# Nanobody variants against a DUF2769 domain-containing protein

The target was a DUF2769 domain-containing protein from Methanocella, with this sequence: MDKFDRTVKELKRLEPQDKARKVQRYLVKCQCPSCPSYTDCAKSDNEGIFCLMGNSFRCINEIKGCNCPACPVESELSMKDDMYCMKGSEFENRYFNNLR

The starting nanobody, numbered sequentially along its chain, was: EVQLVESGGGLVQPGGSLRLSCAASGFDFELYIMSWVRQAPGKGLEWVATIGNFLEFTYYVDSVKGRFTISRDNAKKSLYLQMNSLRAEDTAVYYCARLEHPSLRYYDPANYDHRGQGTLVTVSS

Here is the predicted structure of the unmutated complex.
């Protein structure tokens, strides 16, 4: 229905390499590396784009601020949540909310 | 009912390869972050590798990086672990596991709410 839902449907139809190419376009716009909560550990592990990829594997363990409300990826995909690095991706959170 | 069924284990010499498979049923497999965990004889569970839902990001414990490859096929509801350059310390029962909630850390085996019966991998001369 919304822009995010349409984008998810598009990505689900793609072959793995085409899906990765689309995700790479969002990575270029991603503001996570400039976020106050982003750590040197996260940079070394190339963590990012948590709103689509899921929470931080191990490197982000506390929130020192959040850039998600100002992020081009969030506005482009009509996402409105925050702190995805700790909460998990928009996709998984929508799914778990619908189960409740 | 959630079911996870592992297969592909066996006896292999050091340096050899095995491919593990996991068949999933009873849940929307493509919505879940999935992992392999293992239990060596007399030890606790150890996290091995994680693959994300439909975007398929991957993480590995350091001891298997470069040797193991996790993959999934959402159409077949299947999870795989390709294990190359096997070592004696890789001997364990390997379990396919489902992450309970996307906010949980992947490397903590306690965060997985379901796993299968396991498949035994023995690496020995």
């Amino acid at each position: 229905m919304d822009k995010f839902d349409r984008t998810v449907k598009e990505l689900k139809r793609l072959e793995p390499q085409d899906k990765a190419r689309k995700v790479q376009r969002y990575l270029v716009k991603c503001q996570c590396p400039s976020c106050p909560s982003y750590t040197d550990c996260a940079k070394s592990d190339n963590e990012g784009i948590f709103c689509l990829m899921g929470n931080s594997f191990r490197c982000i363990n506390e929130i020192k601020g959040c850039n998600c409300p100002a992020c081009p990826v969030e506005s482009e995909l009509s996402m409105k949540d925050d702190m995805y690095c700790m909460k998990g991706s928009e996709f998984e959170n929508r799914y778990f909310n619908n189960l409740r | 009912e959630v079911q996870l069924v592992e297969s592909g284990g066996g006896l292999v010499q050091p340096g050899g390869s095995l491919r593990l498979s996991c068949a999933a049923s009873g849940f929307d497999f493509e919505l879940y972050i999935m992992s392999w965990v293992r239990q060596a004889p007399g030890k606790g569970l150890e996290w091995v590798a994680t693959i994300g839902n439909f975007l398929e990001f991957t993480y590995y414990v350091d001891s298997v990086k470069g040797r193991f490859t996790i993959s999934r096929d959402n159409a077949k509801k299947s999870l795989y672990l390709q294990m190359n350059s096997l070592r004696a310390e890789d001997t364990a029962v390997y379990y396919c596991a489902r992450l309970e909630h996307p906010s949980l850390r992947y490397y903590d085996p306690a965060n997985y709410d379901h796993r299968g019966q396991g498949t035994l991998v023995t690496v020995s001369s």

All structures and outcomes described here were computed predictions, and no binding was measured.

## CDR1 and neighbouring loop positions

The first variant combined Y59→I in CDR2 with L104→W in CDR3, and predicted affinity decreased. In the starting nanobody, Y59 had rested against target F57, and the backbone of L104 had hydrogen-bonded to target N55. The variant could not be placed reliably on the target, so its contacts could not show which mutation was responsible. The starting design remained the incumbent, the best design so far.

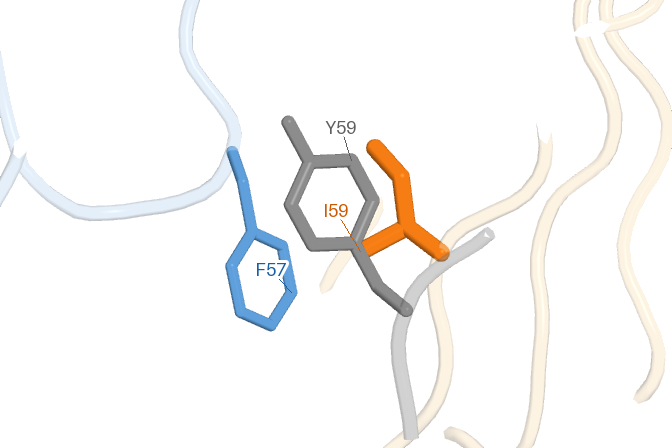
Y59→I near target F57, with the old side chain in gray, the new one in orange and the target residue in blue. Throughout, dashed lines are the polar contacts of just the one model drawn; the text follows the consensus of the predictions, so the two can differ.

The CDR1 mutation L31→Y was expected to enhance affinity greatly, and this variant became the incumbent. Like leucine, tyrosine lay against target F91 and Y95, but its broad ring probably suited these aromatic residues better. Nearby, binder D28 gained packing and a hydrogen bond with target Y95, while binder F54 reached target L52.

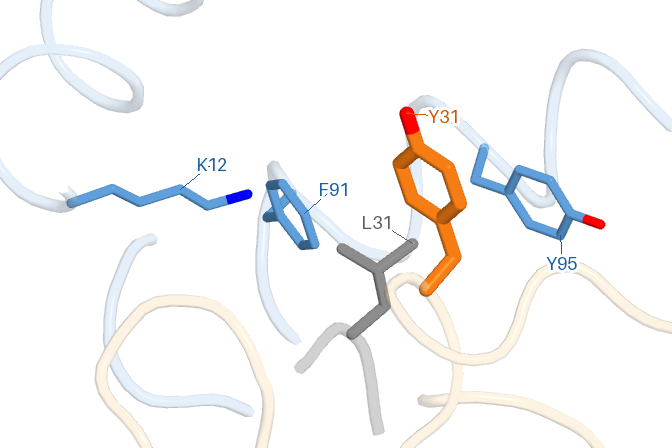
L31→Y with target K12, F91 and Y95.

Pairing D28→S with E100→I left predicted affinity essentially unchanged, and neither was kept. Serine still touched target Y95 but lost the hydrogen bond, and binder F54 lost contact with target L52. Position 100, in CDR3, only grazed target F96 with either side chain. The hydrogen bond from D28 therefore appeared dispensable.

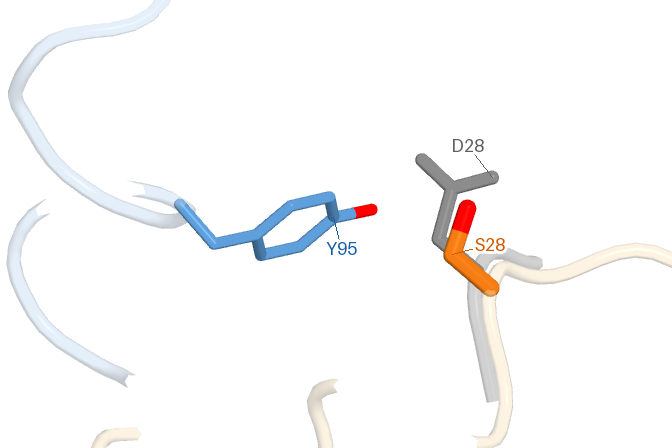
D28→S beside target Y95.

## CDR3 near target N55 and K87

The S103→D variant was predicted to bind about as tightly as the incumbent, which stayed in place. Serine had used its backbone to hydrogen-bond with target N55 and with the backbone of target K87. Aspartate lost both bonds but still leaned on K87. Either the bonds contributed little or a negative charge near the lysine compensated, although no salt bridge appeared.

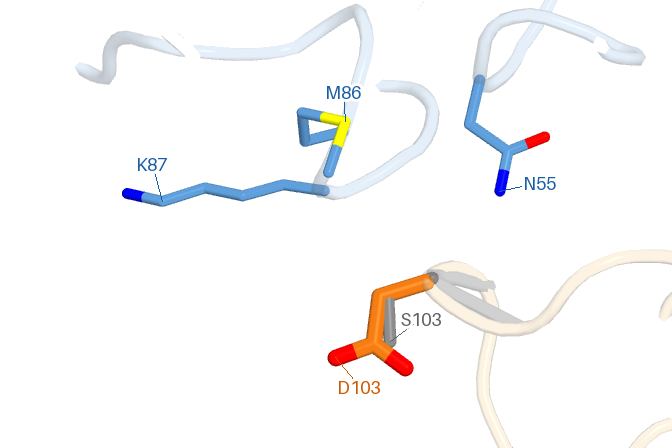
S103→D with target N55, M86 and K87.

One position earlier, P102→Y was predicted to destabilize the complex severely and was discarded. Proline had fitted against target E92 and F96 while its backbone hydrogen-bonded to target N55. Tyrosine exchanged these contacts for one with target K87, and the changes spread: binder Y32, I33 and F54 lost contact with target Y95, E92 and L52, respectively. New interactions, including a salt bridge from binder E30 to target K12, did not compensate. The compact, rigid proline probably supported a loop shape that tyrosine could not maintain.

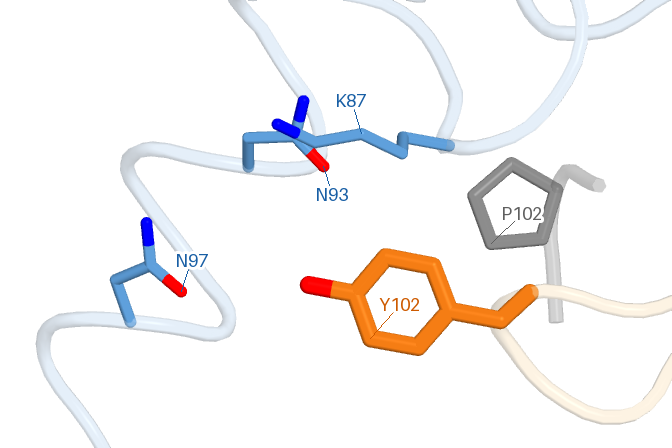
P102→Y with target K87, N93 and N97, the old binder superimposed on the new pose.

## CDR2 and the far end of CDR3

Introducing N53→F together with Y107→M was expected to reduce affinity, so the incumbent was retained. N53 had touched target F91 and hydrogen-bonded to target E92. Phenylalanine contacted target K12 and F91, but its side chain had no donor for that bond. Methionine preserved the contacts of Y107 with target F57 and R58, and salt bridges formed from binder E30 and E56 to target K12 and K19, respectively. Removing a polar partner from E92 was a plausible cost, though it could not be separated from the loss of the ring at 107.

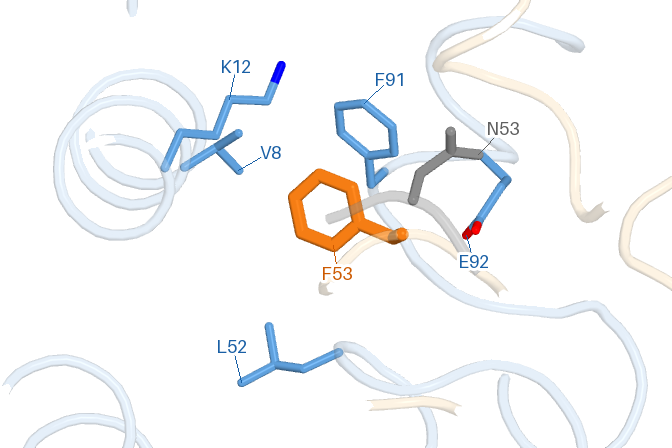
N53→F among target V8, K12, L52, F91 and E92.

A variant carrying L55→I and R105→W was predicted to bind more weakly and was set aside. Arginine had hydrogen-bonded to target N61 and to the backbone of target S56 and I60, whereas tryptophan merely lay against N61. Isoleucine kept the contacts of leucine with target V23 and L52 but lost target M53. Either loss could have mattered, and a new salt bridge between binder E56 and target K19 did not offset them.

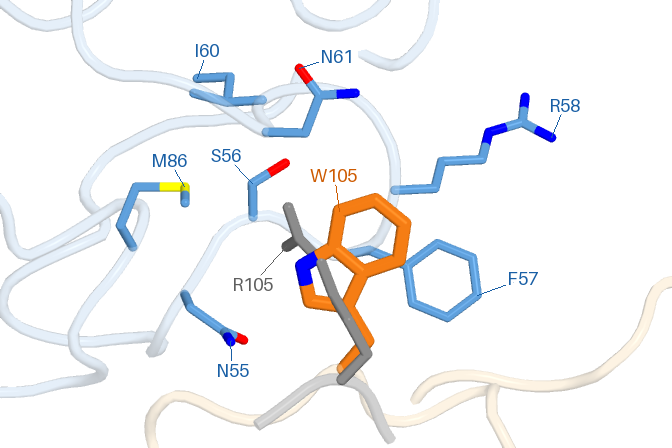
R105→W with target residues including S56, I60 and N61.

## The hydrophobic surface around target F91

Y31→F made no appreciable difference to predicted affinity, and tyrosine was retained. Phenylalanine met the same target residues, F91 and Y95. Because the mutation removed only the hydroxyl group, it suggested that the earlier gain over leucine had come from the aromatic ring.

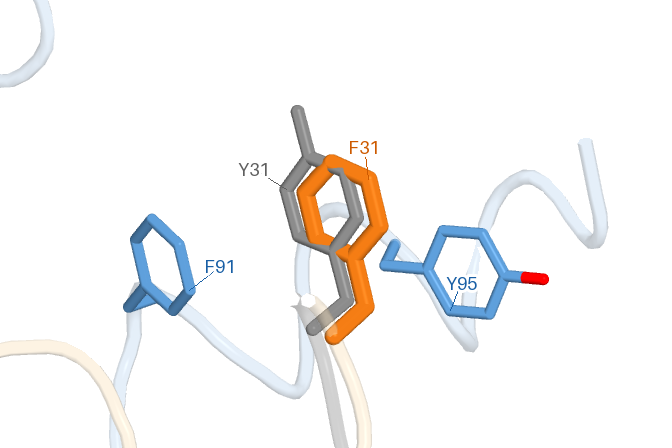
Y31→F against target F91 and Y95.

With F54→M, predicted affinity also held steady, leaving the incumbent in place. Phenylalanine had occupied a hydrophobic patch formed by target V8, L11, L52 and F91. Methionine traded target L11 for target F4 and kept the others. A flexible nonpolar chain apparently covered this patch about as well as a ring.

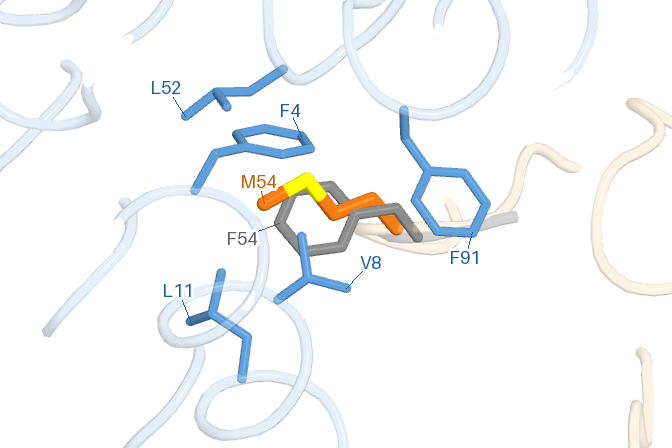
F54→M among target F4, V8, L11, L52 and F91.

## The target segment from M53 to F57

The binder mutations F57→P and Y106→H were together predicted to improve binding, and both passed into a new incumbent. Proline kept the contact with target M53 but gave up target G54. Histidine preserved the hydrogen bond to target N55 and the contact with target F57, although it no longer packed against N55. Elsewhere, binder E30 formed a salt bridge with target K12 and binder N53 settled against target E92, while binder F54 lost target L52. Neither mutated residue gained a partner, so the benefit may have come from a small shift in overall fit. It could not be assigned to either mutation alone.

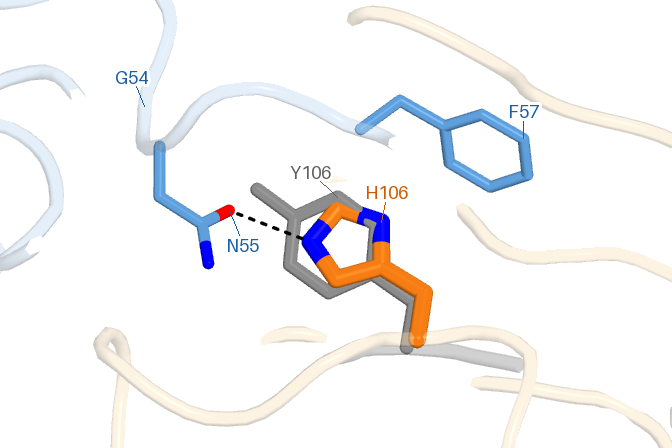
Y106→H with target G54, N55 and F57.

## CDR1 and CDR2 against the target helices

The mutation I33→N was predicted to be neutral for binding and was not carried forward. Isoleucine had packed against target E92, and asparagine hydrogen-bonded to it instead. Glutamate offers both a short hydrocarbon stem and a charged tip, and the two ways of meeting it seemed to be of similar value.

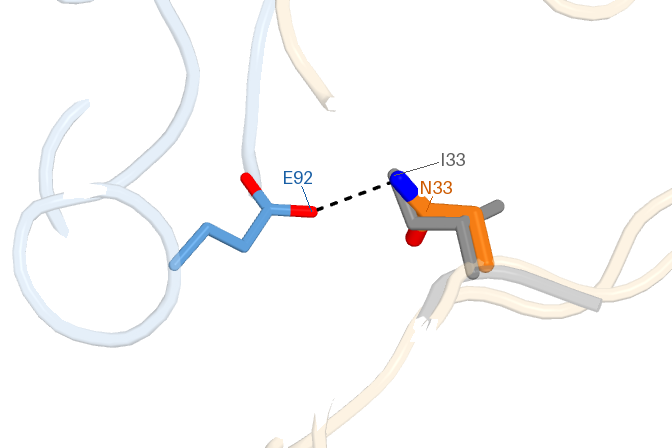
I33→N beside target E92.

After F54→Y, predicted affinity decreased, and phenylalanine stayed. Tyrosine retained target V8, L11 and F91 and even added target L52, but the salt bridge between binder E30 and target K12 disappeared. Since methionine had been tolerated here, a likely explanation was the cost of taking a hydroxyl group out of water and placing it among nonpolar side chains.

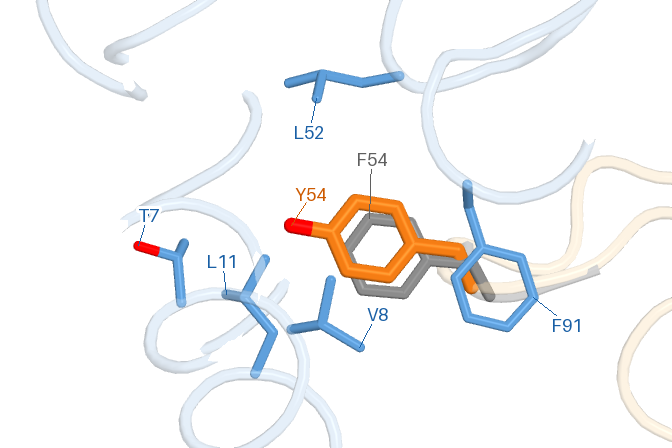
F54→Y among target T7, V8, L11, L52 and F91.

Combining Y32→T with Y59→F was predicted to impair binding severely, and the variant was rejected. Y32 had spanned target Y95 and F96, whereas the shorter threonine made no lasting contact with the target. The salt bridge from binder E30 to target K12 was also lost. Phenylalanine at 59 still rested on target F57, so the missing ring at 32 was the likelier cause, although no variant tested it alone.

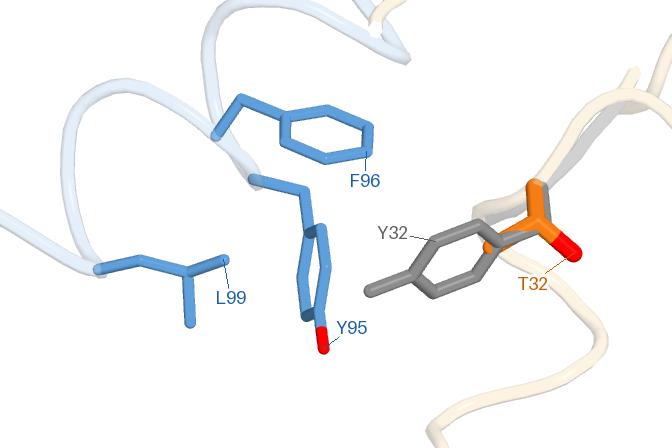
Y32→T with target Y95, F96 and L99.

## Polar contacts at target N61 and E92

The single mutation R105→Y was expected to reduce affinity and was not adopted. Tyrosine only brushed target F57 and N61, forfeiting the hydrogen bonds to target S56, I60 and N61. Binder H101 gained contact with target E92, but binder I33 and N53 lost their packing there, and binder Y32 lost target Y95. As with tryptophan earlier, a ring seemed unable to replace arginine, whose length and multiple donors suit the backbone carbonyls of a loop.

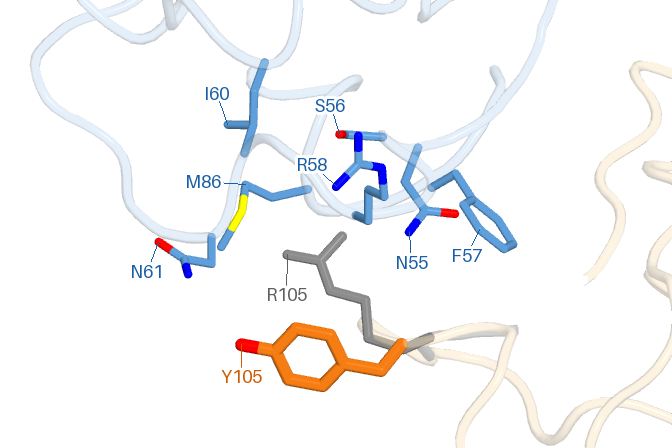
R105→Y with target residues including S56, F57, I60 and N61.

In CDR2, N53→S was predicted to stabilize the complex, and this variant became the incumbent. Serine kept both the hydrogen bond to target E92 and the packing against target F91 and E92, while neighbouring binder F54 regained target L52. The smaller side chain may have supplied the same polar interaction while letting the loop sit closer. That reading also fitted the earlier variant with a bulky, nonpolar phenylalanine here.

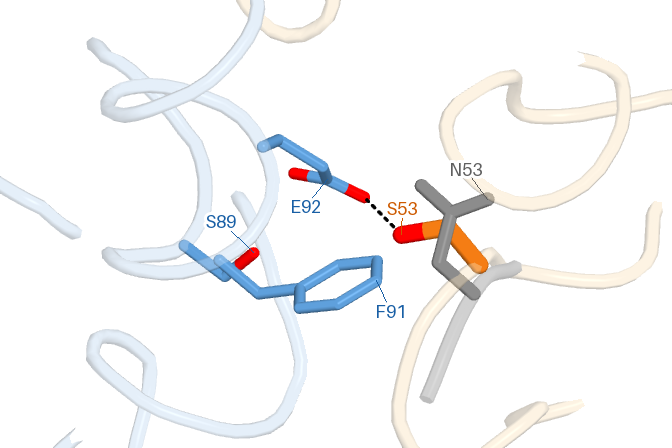
N53→S with target S89, F91 and E92.

## Side-chain packing in CDR2 and CDR3

A variant with both F54→Y and P102→S was predicted to bind more weakly than this incumbent and was dropped. Tyrosine touched the same target residues as phenylalanine: V8, L11, L52 and F91. Serine hydrogen-bonded to the backbone of target K87 but lost the contacts of proline with target N55, E92 and F96. Because F54→Y alone had already lowered predicted affinity, the share due to serine remained uncertain.

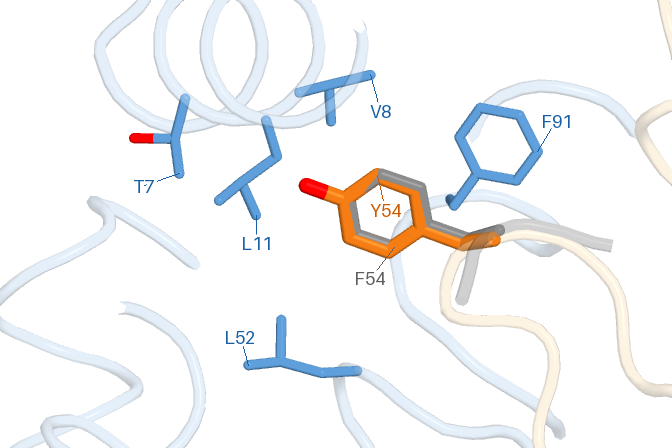
F54→Y with target T7, V8, L11, L52 and F91.

H106→S had little effect on predicted affinity, so histidine remained. Serine lost the hydrogen bond to target N55 and made only glancing contact with target F57. The histidine side chain thus appeared to contribute less than its contacts suggested, perhaps because the CDR3 backbone also engaged N55.

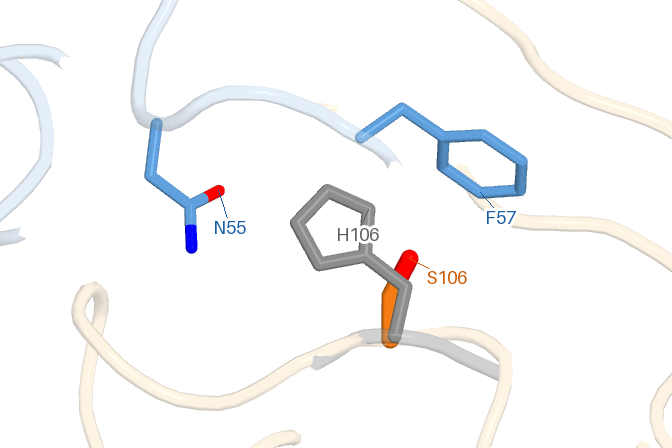
H106→S near target N55 and F57.

The mutation L55→V was predicted to impair binding, and leucine was kept. Valine still touched target V23 and M53 but no longer reached target L52. Isoleucine, in an earlier double mutant, had lost M53 instead. Both residues branch close to the backbone, so the more distant branch of leucine probably let it span the whole patch.

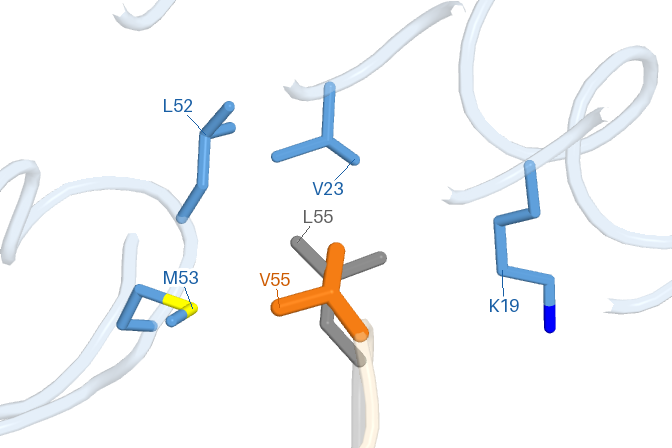
L55→V among target K19, V23, L52 and M53.

## The complete interface

The best design of the series carried L31→Y, N53→S, F57→P and Y106→H, and it was predicted to bind far more tightly than the starting nanobody, with a confidently modelled interface.

Its sequence was: EVQLVESGGGLVQPGGSLRLSCAASGFDFEYYIMSWVRQAPGKGLEWVATIGSFLEPTYYVDSVKGRFTISRDNAKKSLYLQMNSLRAEDTAVYYCARLEHPSLRHYDPANYDHRGQGTLVTVSS

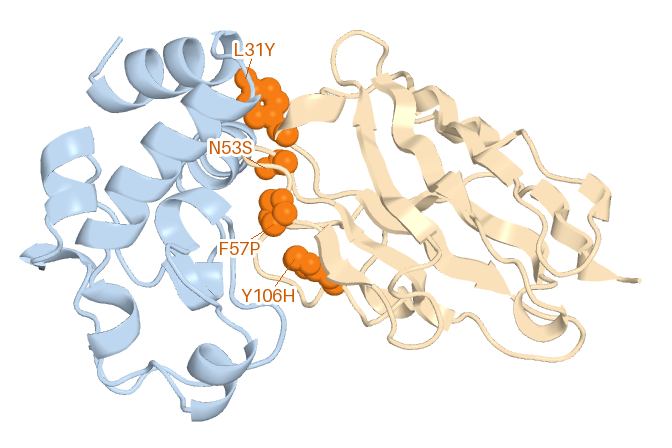
The whole final complex, with the target in pale blue, the binder in pale orange and side chains that differ from the start as orange spheres.

Against the helical surface bearing target F91, Y95 and F96, the predictions favored aromatic side chains in CDR1. Tyrosine or phenylalanine served at binder position 31, and a ring was probably needed at 32. In CDR2 they favored a small hydrogen-bond donor at 53 for target E92, phenylalanine or methionine at 54 for the patch around target V8 and F91, and leucine at 55 for target V23, L52 and M53. In CDR3 they favored proline at 102 and arginine at 105, the latter engaging the target loop from S56 to N61. Binder P57 and H106 were favored as a pair, although 106 also accepted serine, and positions 28, 33, 100 and 103 tolerated the replacements tried.

The predictions argued against a hydroxyl on the ring at binder position 54, a side chain branched near the backbone at 55, and a bulky ring at 102 or 105. On the weaker evidence of double mutants, they also discouraged shortening residue 32 or placing a large nonpolar residue at 53.